The nanobody covered a patch of a DUF2007 domain-containing protein from Flavobacteriaceae, made up mainly of one face of a helix, the following loop and the edge of a neighboring strand. All structures and effects described here were computed by a structure prediction model rather than measured, and real binding may differ.

Target: MDEYTRVFTGSSILVNRLCYLLEQANIPFHVKNEKESGRLAGFGTTGDAVELHIFNTDIEQSKEIIENFKKEIEK

Starting nanobody: QLQLVESGGGLVQAGGSLRLSCTASGFVFEMGWFRQGPGKEREFVASIRMASGRTYYADSVKGRFTISRDNAKNTLYLQMNSLKSEDTAVYYCAARQSYYPKGSRDENLYPYWGKGTRVTVSS

Computed backbone of the complex, before any changes:
């Protein structure tokens, strides 16, 4: 049973920046690299497709951080 | 699969210095060094959070060893100064891609390991 949700996918540089913010907030996370997993059957990865996952019980407390980060990088 | 490749080990006289390097093939959250001396269990040496740069050291190496990273090269360094014979060991690079609020020193939270690089400190 999955107890975590993918909340962001991007380059390792962008994921590293988001990890810093989550670490500062003391929020646990798990990172997967799609190259390692072969997770997208039938697709190759184009560049670094790094996935950040948050435990479901932490989604609410992480929500503002993730939303603000997404807005910041979308400029 | 994440791969870690160490380099920089060798023979050095007591009081000398040596710099270890470890390059990761993919994303890492935290990297660190563990070591195993002759007839001893593997022990934590130092670790660094790749994003924040926050560092942790074993008491036995504080003030003598400095851990650092270069995020552009995805590379971990260990500068070892004032080396002692008790620093003789195989040094292993370790990495993890997950953050839990504690456990930086716990080798069981590091799923990825290099082959190790030997450091010998002679008197």
């Amino acid at each position: 049973m999955d107890e975590y949700t993918r909340v962001f996918t991007g380059s390792s540089i962008l994921v590293n920046r988001l990890c810093y913010l989550l670490e500062q907030a003391n929020i646990p996370f798990h990172v997967k690299n799609e190259k390692e997993s072969g997770r997208l059957a039938g697709f190759g990865t184009t560049g670094d497709a790094v996935e950040l996952h948050i435990f479901n019980t932490d989604i609410e407390q992480s929500k503002e951080i993730i939303e603000n980060f997404k807005k910041e990088i979308e400029k | 699969q994440l791969q870690l490749v160490e380099s920089g080990g060798g023979l050095v006289q007591a009081g000398g210095s040596l710099r270890l390097s470890c390059t990761a093939s993919g994303f890492v959250f935290e990297m660190g060094w563990f070591r195993q001396g002759p007839g001893k269990e593997r022990e934590f040496v130092a670790s660094i959070r790749m994003a924040s740069g926050r560092t942790y050291y074993a008491d036995s190496v504080k003030g003598r060893f400095t851990i650092s990273r270069d995020n552009a090269k995805n590379t971990l360094y260990l500068q070892m100064n004032s080396l002692k014979s008790e620093d003789t060991a195989v040094y292993y690079c370790a990495a993890r891609q997950s953050y839990y609020p504690k456990g930086s020193r716990d080798e069981n939270l590091y799923p990825y390991w290099g082959k190790g690089t030997r450091v010998t400190v002679s008197s």

Numbering is sequential along each chain and follows no antibody scheme. Every change was made to the nanobody, in the parent sequence, meaning the best design up to that point.

## Trial 1: Tyr99

Valine in place of Tyr99 reduced predicted binding. The tyrosine had rested against target Glu23, Asn26, Ile27 and Phe29, hydrogen-bonding to Asn26 and pairing backbones with Phe29. The variant could not be placed reliably, perhaps because valine was too short to span this patch.

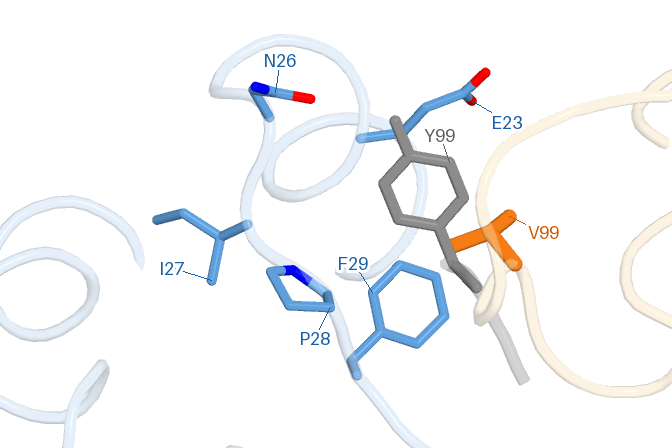
Valine (orange) in place of Tyr99 (gray), with target Glu23 and Asn26 to Phe29 in blue. In every panel, a dashed line is a polar contact in that particular model; only those that persist from model to model count as bonds in the text.

## Trial 2: Tyr99

Lysine in place of Tyr99 came out behind in the prediction. No dependable binding arrangement emerged, suggesting that a long, flexible, charged chain could not replace the ring.

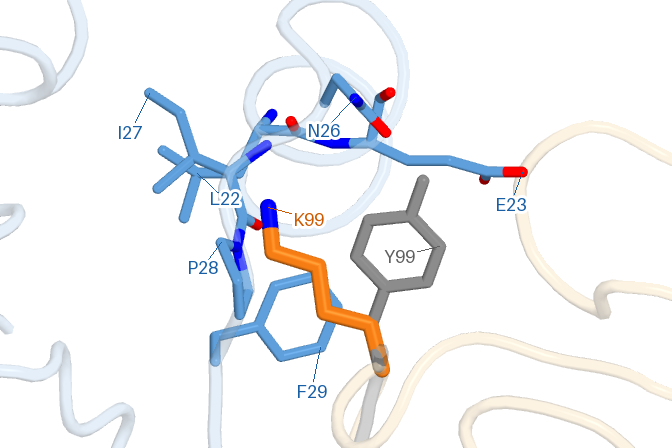
Lysine in place of Tyr99, overlaid on the parent's pose, with target Glu23, Asn26 and Phe29.

## Trial 3: Tyr112

Alanine in place of Tyr112 left predicted binding unchanged. Neither residue touched the target consistently.

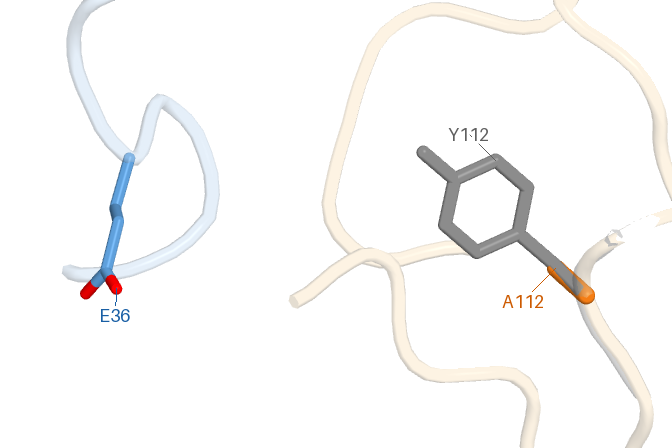
Alanine in place of Tyr112, with target Glu36.

## Trial 4: Pro101

With asparagine in place of Pro101, the predicted effect was neutral. Proline's packing against target Asn26 and Pro28 disappeared, along with some contacts elsewhere, including binder Gln97's backbone bond to target Val31. Binder Lys102 now met Asn26, possibly compensating.

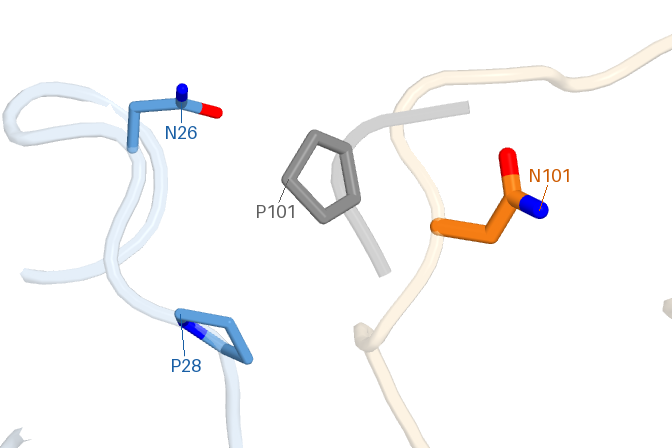
Asparagine in place of Pro101, with target Asn26 and Pro28.

## Trial 5: Tyr99

Tryptophan in place of Tyr99 came out about level in the prediction. It kept tyrosine's packing partners and backbone bond but lost the hydrogen bond to target Asn26, suggesting that the aromatic surface mattered more than the hydroxyl.

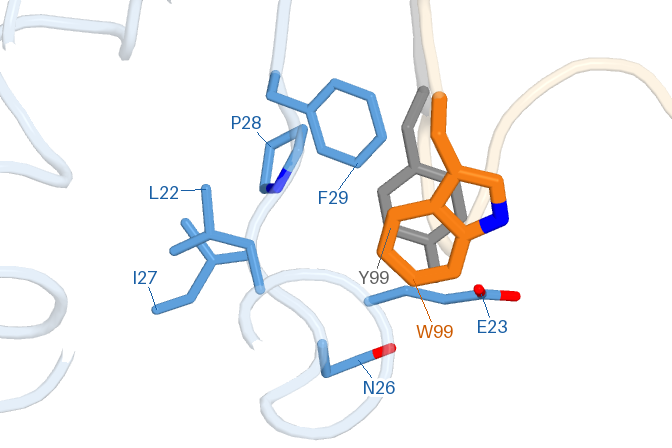
Tryptophan in place of Tyr99, with target Glu23, Asn26, Ile27 and Phe29.

## Trial 6: Tyr112

Histidine in place of Tyr112 made little difference to predicted binding. Like tyrosine and alanine, it formed no lasting contact with the target.

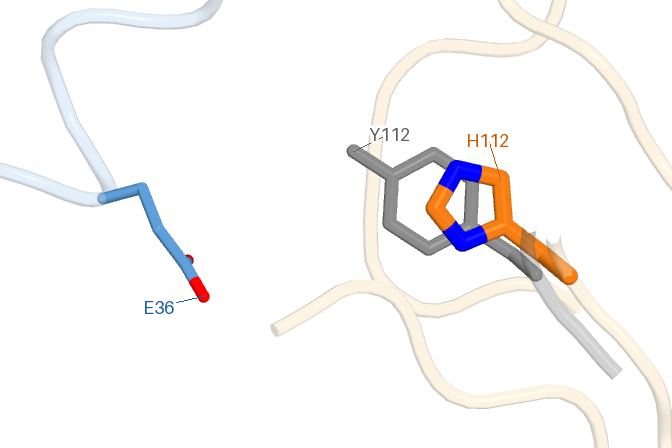
Histidine in place of Tyr112, with target Glu36.

## Trial 7: Tyr100

Leucine in place of Tyr100 left predicted binding essentially unchanged. Tyrosine had leaned on target Phe55, whereas leucine only grazed it and Pro28, so that ring contact appeared dispensable.

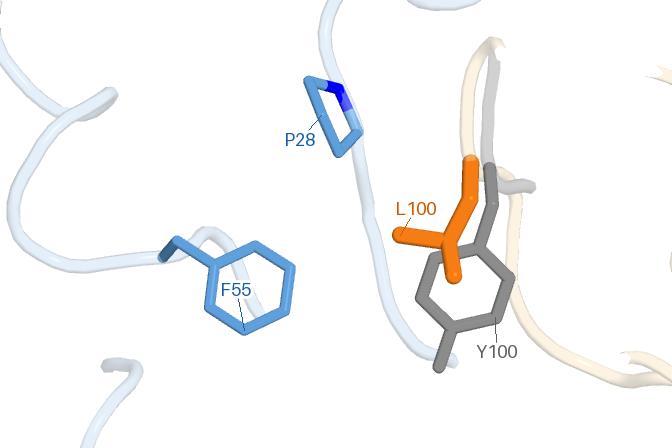
Leucine in place of Tyr100, with target Pro28 and Phe55.

## Trial 8: Ser98

Threonine in place of Ser98 improved predicted binding and entered the parent sequence. It preserved the hydrogen bond to target His30 and added packing against Phe55, plausibly through its extra methyl group. Binder Phe27 also gained a backbone hydrogen bond to target Asn33.

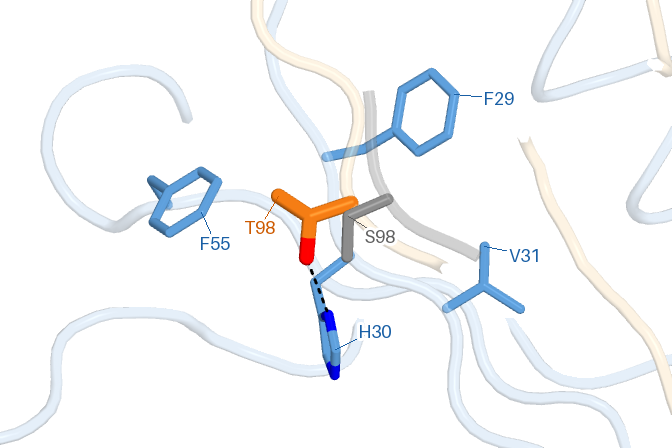
Threonine in place of Ser98, with target His30 and Phe55.

## Trial 9: Met50

Serine in place of Met50 came out ahead in the prediction and was carried forward. Methionine had only brushed target Asn16, while serine made both side-chain and backbone hydrogen bonds to it, and binder Ala51 added a backbone bond. A small polar residue probably suited this amide better.

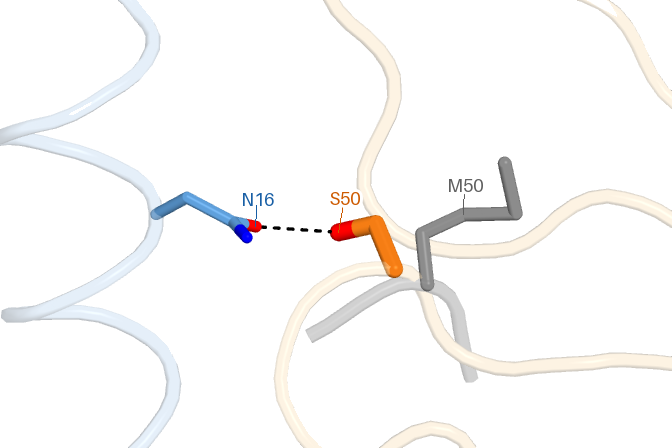
Serine in place of Met50, with target Asn16.

## Trial 10: Tyr99

Glutamine in place of Tyr99 had a strongly negative predicted effect. With the ring gone from the patch around target Ile27 and Phe29, the nanobody's placement became uncertain. Hydrogen-bonding ability apparently could not substitute for aromatic packing.

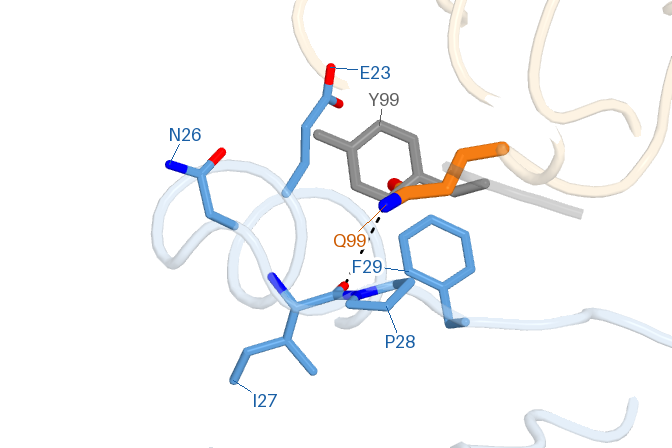
Glutamine in place of Tyr99, with target Glu23, Asn26, Ile27 and Phe29.

## Trial 11: Gly26

With tyrosine in place of Gly26, predicted binding stayed about the same. Glycine had hardly reached target Asn33, whereas the ring lay against both Asn33 and Lys35. Hydrogen bonds from binder Phe27 to target Asn33 and from binder Tyr99 to target Asn26 were lost, perhaps canceling the gain.

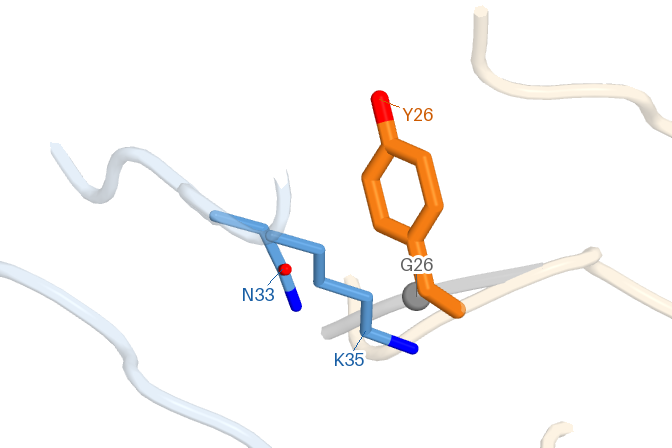
Tyrosine in place of Gly26, with target Asn33 and Lys35.

## Trial 12: Ala51

Tyrosine in place of Ala51 came out far behind in the prediction. It retained alanine's packing against target Asn16, Cys19 and Tyr20 and added packing and a hydrogen bond with Glu23, but lost the backbone bond to Asn16. Binder Ser52 lost its bond to target Glu23, and binder Tyr99 lost contact with target Asn26. The bulky ring may have disturbed the fit against the helix.

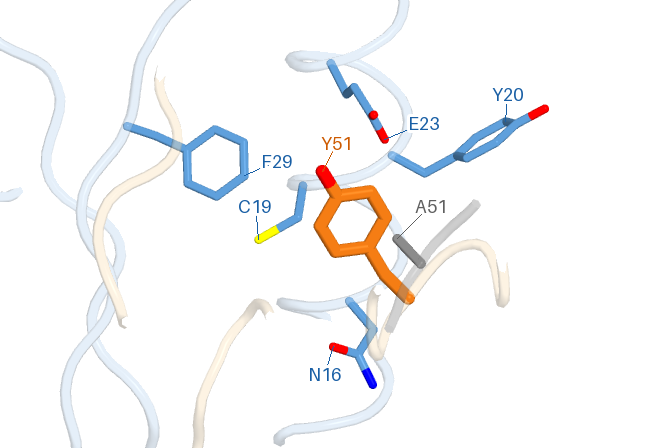
Tyrosine in place of Ala51, with target Asn16, Cys19, Tyr20 and Glu23.

## Trial 13: Ala51

Serine in place of Ala51 had a positive predicted effect and joined the parent sequence. It kept the backbone bond to target Asn16 and the packing against Cys19 and Tyr20, and hydrogen-bonded to Glu23. Although binder Ser52 and Tyr99 lost their respective bonds to target Glu23 and Asn26, reaching the carboxylate with little added bulk seemed to outweigh this.

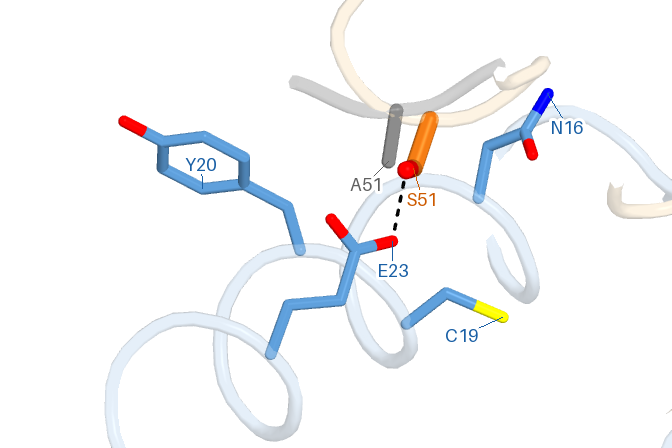
Serine in place of Ala51, with target Asn16, Cys19, Tyr20 and Glu23.

## Trial 14: Gln97

Valine in place of Gln97 reduced predicted binding. Both residues touched target Val31 and paired with its backbone, so the local contacts did not explain the result. Elsewhere, alongside some gains, binder Ser25 lost its backbone bond to target Lys35, and binder Phe29 no longer met target Cys19.

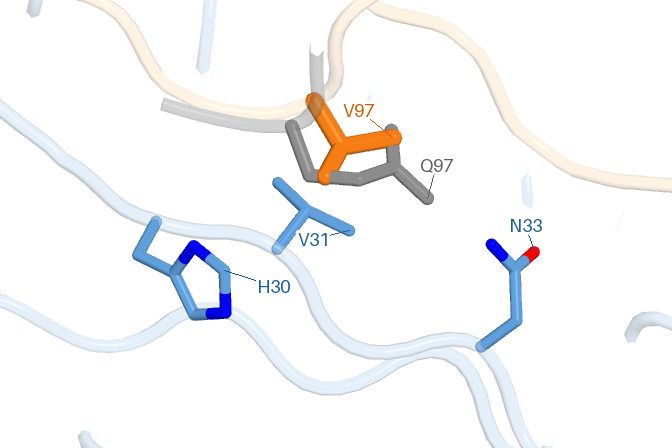
Valine in place of Gln97, with target His30, Val31 and Asn33.

## Trial 15: Arg54

Threonine in place of Arg54 was neutral in the prediction. Neither side chain engaged the target steadily.

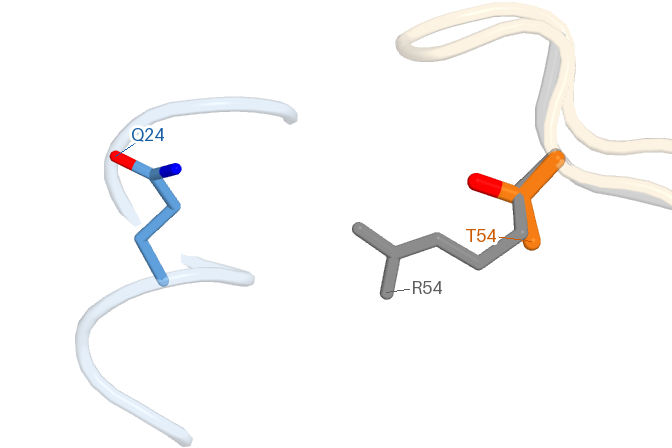
Threonine in place of Arg54, with target Gln24.

## Trial 16: Phe27

For asparagine in place of Phe27, the predicted effect was negative. The ring had nestled among target Ser12, Asn16, Val31 and Val50, while asparagine kept only the Val50 contact and the backbone bond to Asn33. A smaller polar group probably underfilled this partly hydrophobic site.

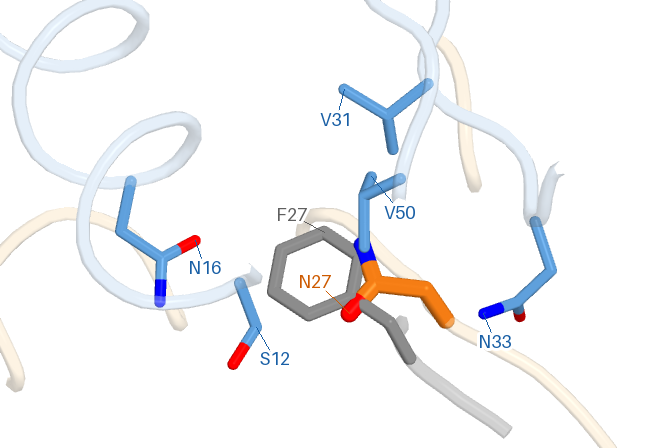
Asparagine in place of Phe27, with target Ser12, Asn16, Val31, Asn33 and Val50.

## Trial 17: Gln97

Glycine in place of Gln97 came out behind in the prediction. Backbone pairing with target Val31 survived, but packing against it did not. Since valine had kept that packing and also fallen behind, the loss of binder Ser25's bond to target Lys35, common to both variants, may have contributed.

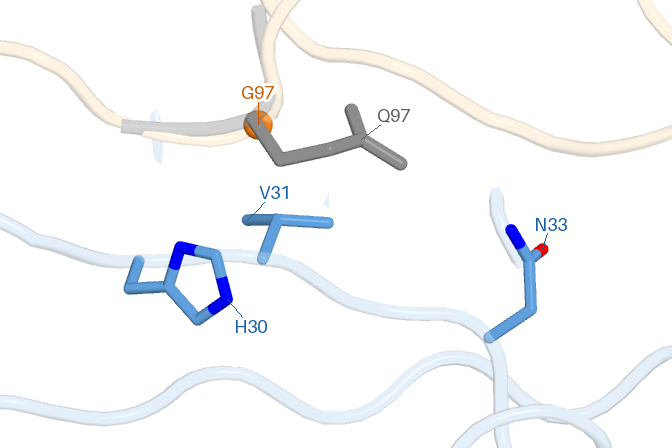
Glycine in place of Gln97, with target His30, Val31 and Asn33.

## Trial 18: Pro101

Glutamine in place of Pro101 sharply reduced predicted binding. Proline had sat against target Asn26 and Pro28, whereas glutamine only skimmed Asn26, and binder Phe29 lost contact with target Glu23. Asparagine had shed proline's contacts without penalty in an earlier parent sequence, so their loss alone did not explain the drop.

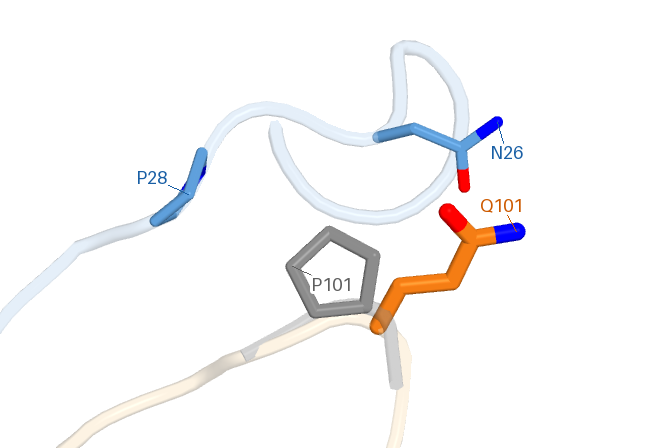
Glutamine in place of Pro101, with target Asn26 and Pro28.

## The final design and what the predictions favored

The best design combined threonine in place of Ser98, serine in place of Met50 and serine in place of Ala51. It came out far ahead of the starting nanobody in the prediction, with moderate confidence in the modelled interface.

Final nanobody: QLQLVESGGGLVQAGGSLRLSCTASGFVFEMGWFRQGPGKEREFVASIRSSSGRTYYADSVKGRFTISRDNAKNTLYLQMNSLKSEDTAVYYCAARQTYYPKGSRDENLYPYWGKGTRVTVSS

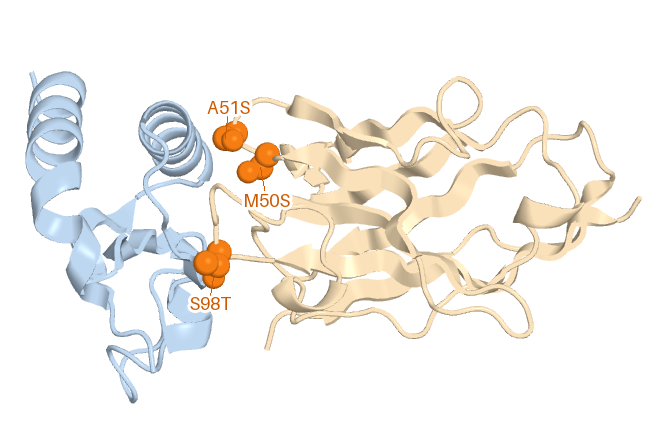
The final complex, with the target pale blue, the nanobody pale orange and the changed side chains as orange spheres.

The predictions favored aromatic anchors at binder positions 27 and 99: phenylalanine between the target's helix and strands, and tyrosine or tryptophan against its loop. Facing the helix, they preferred small hydroxyl side chains, with binder Ser50 bonding to target Asn16 and binder Ser51 to target Glu23. Along the strand, they favored binder Gln97 beside target Val31, and binder Thr98 against target His30 and Phe55. Binder Phe29, Ser52 and Arg49, the last in a salt bridge with target Glu23, also lined the interface but were never varied.

The changes to avoid, by these predictions, were nonaromatic residues at binder position 99, a large ring at 51, asparagine at 27, valine or glycine at 97, and glutamine at 101. Positions 26, 54, 100 and 112 tolerated the changes tried, with no predicted gain.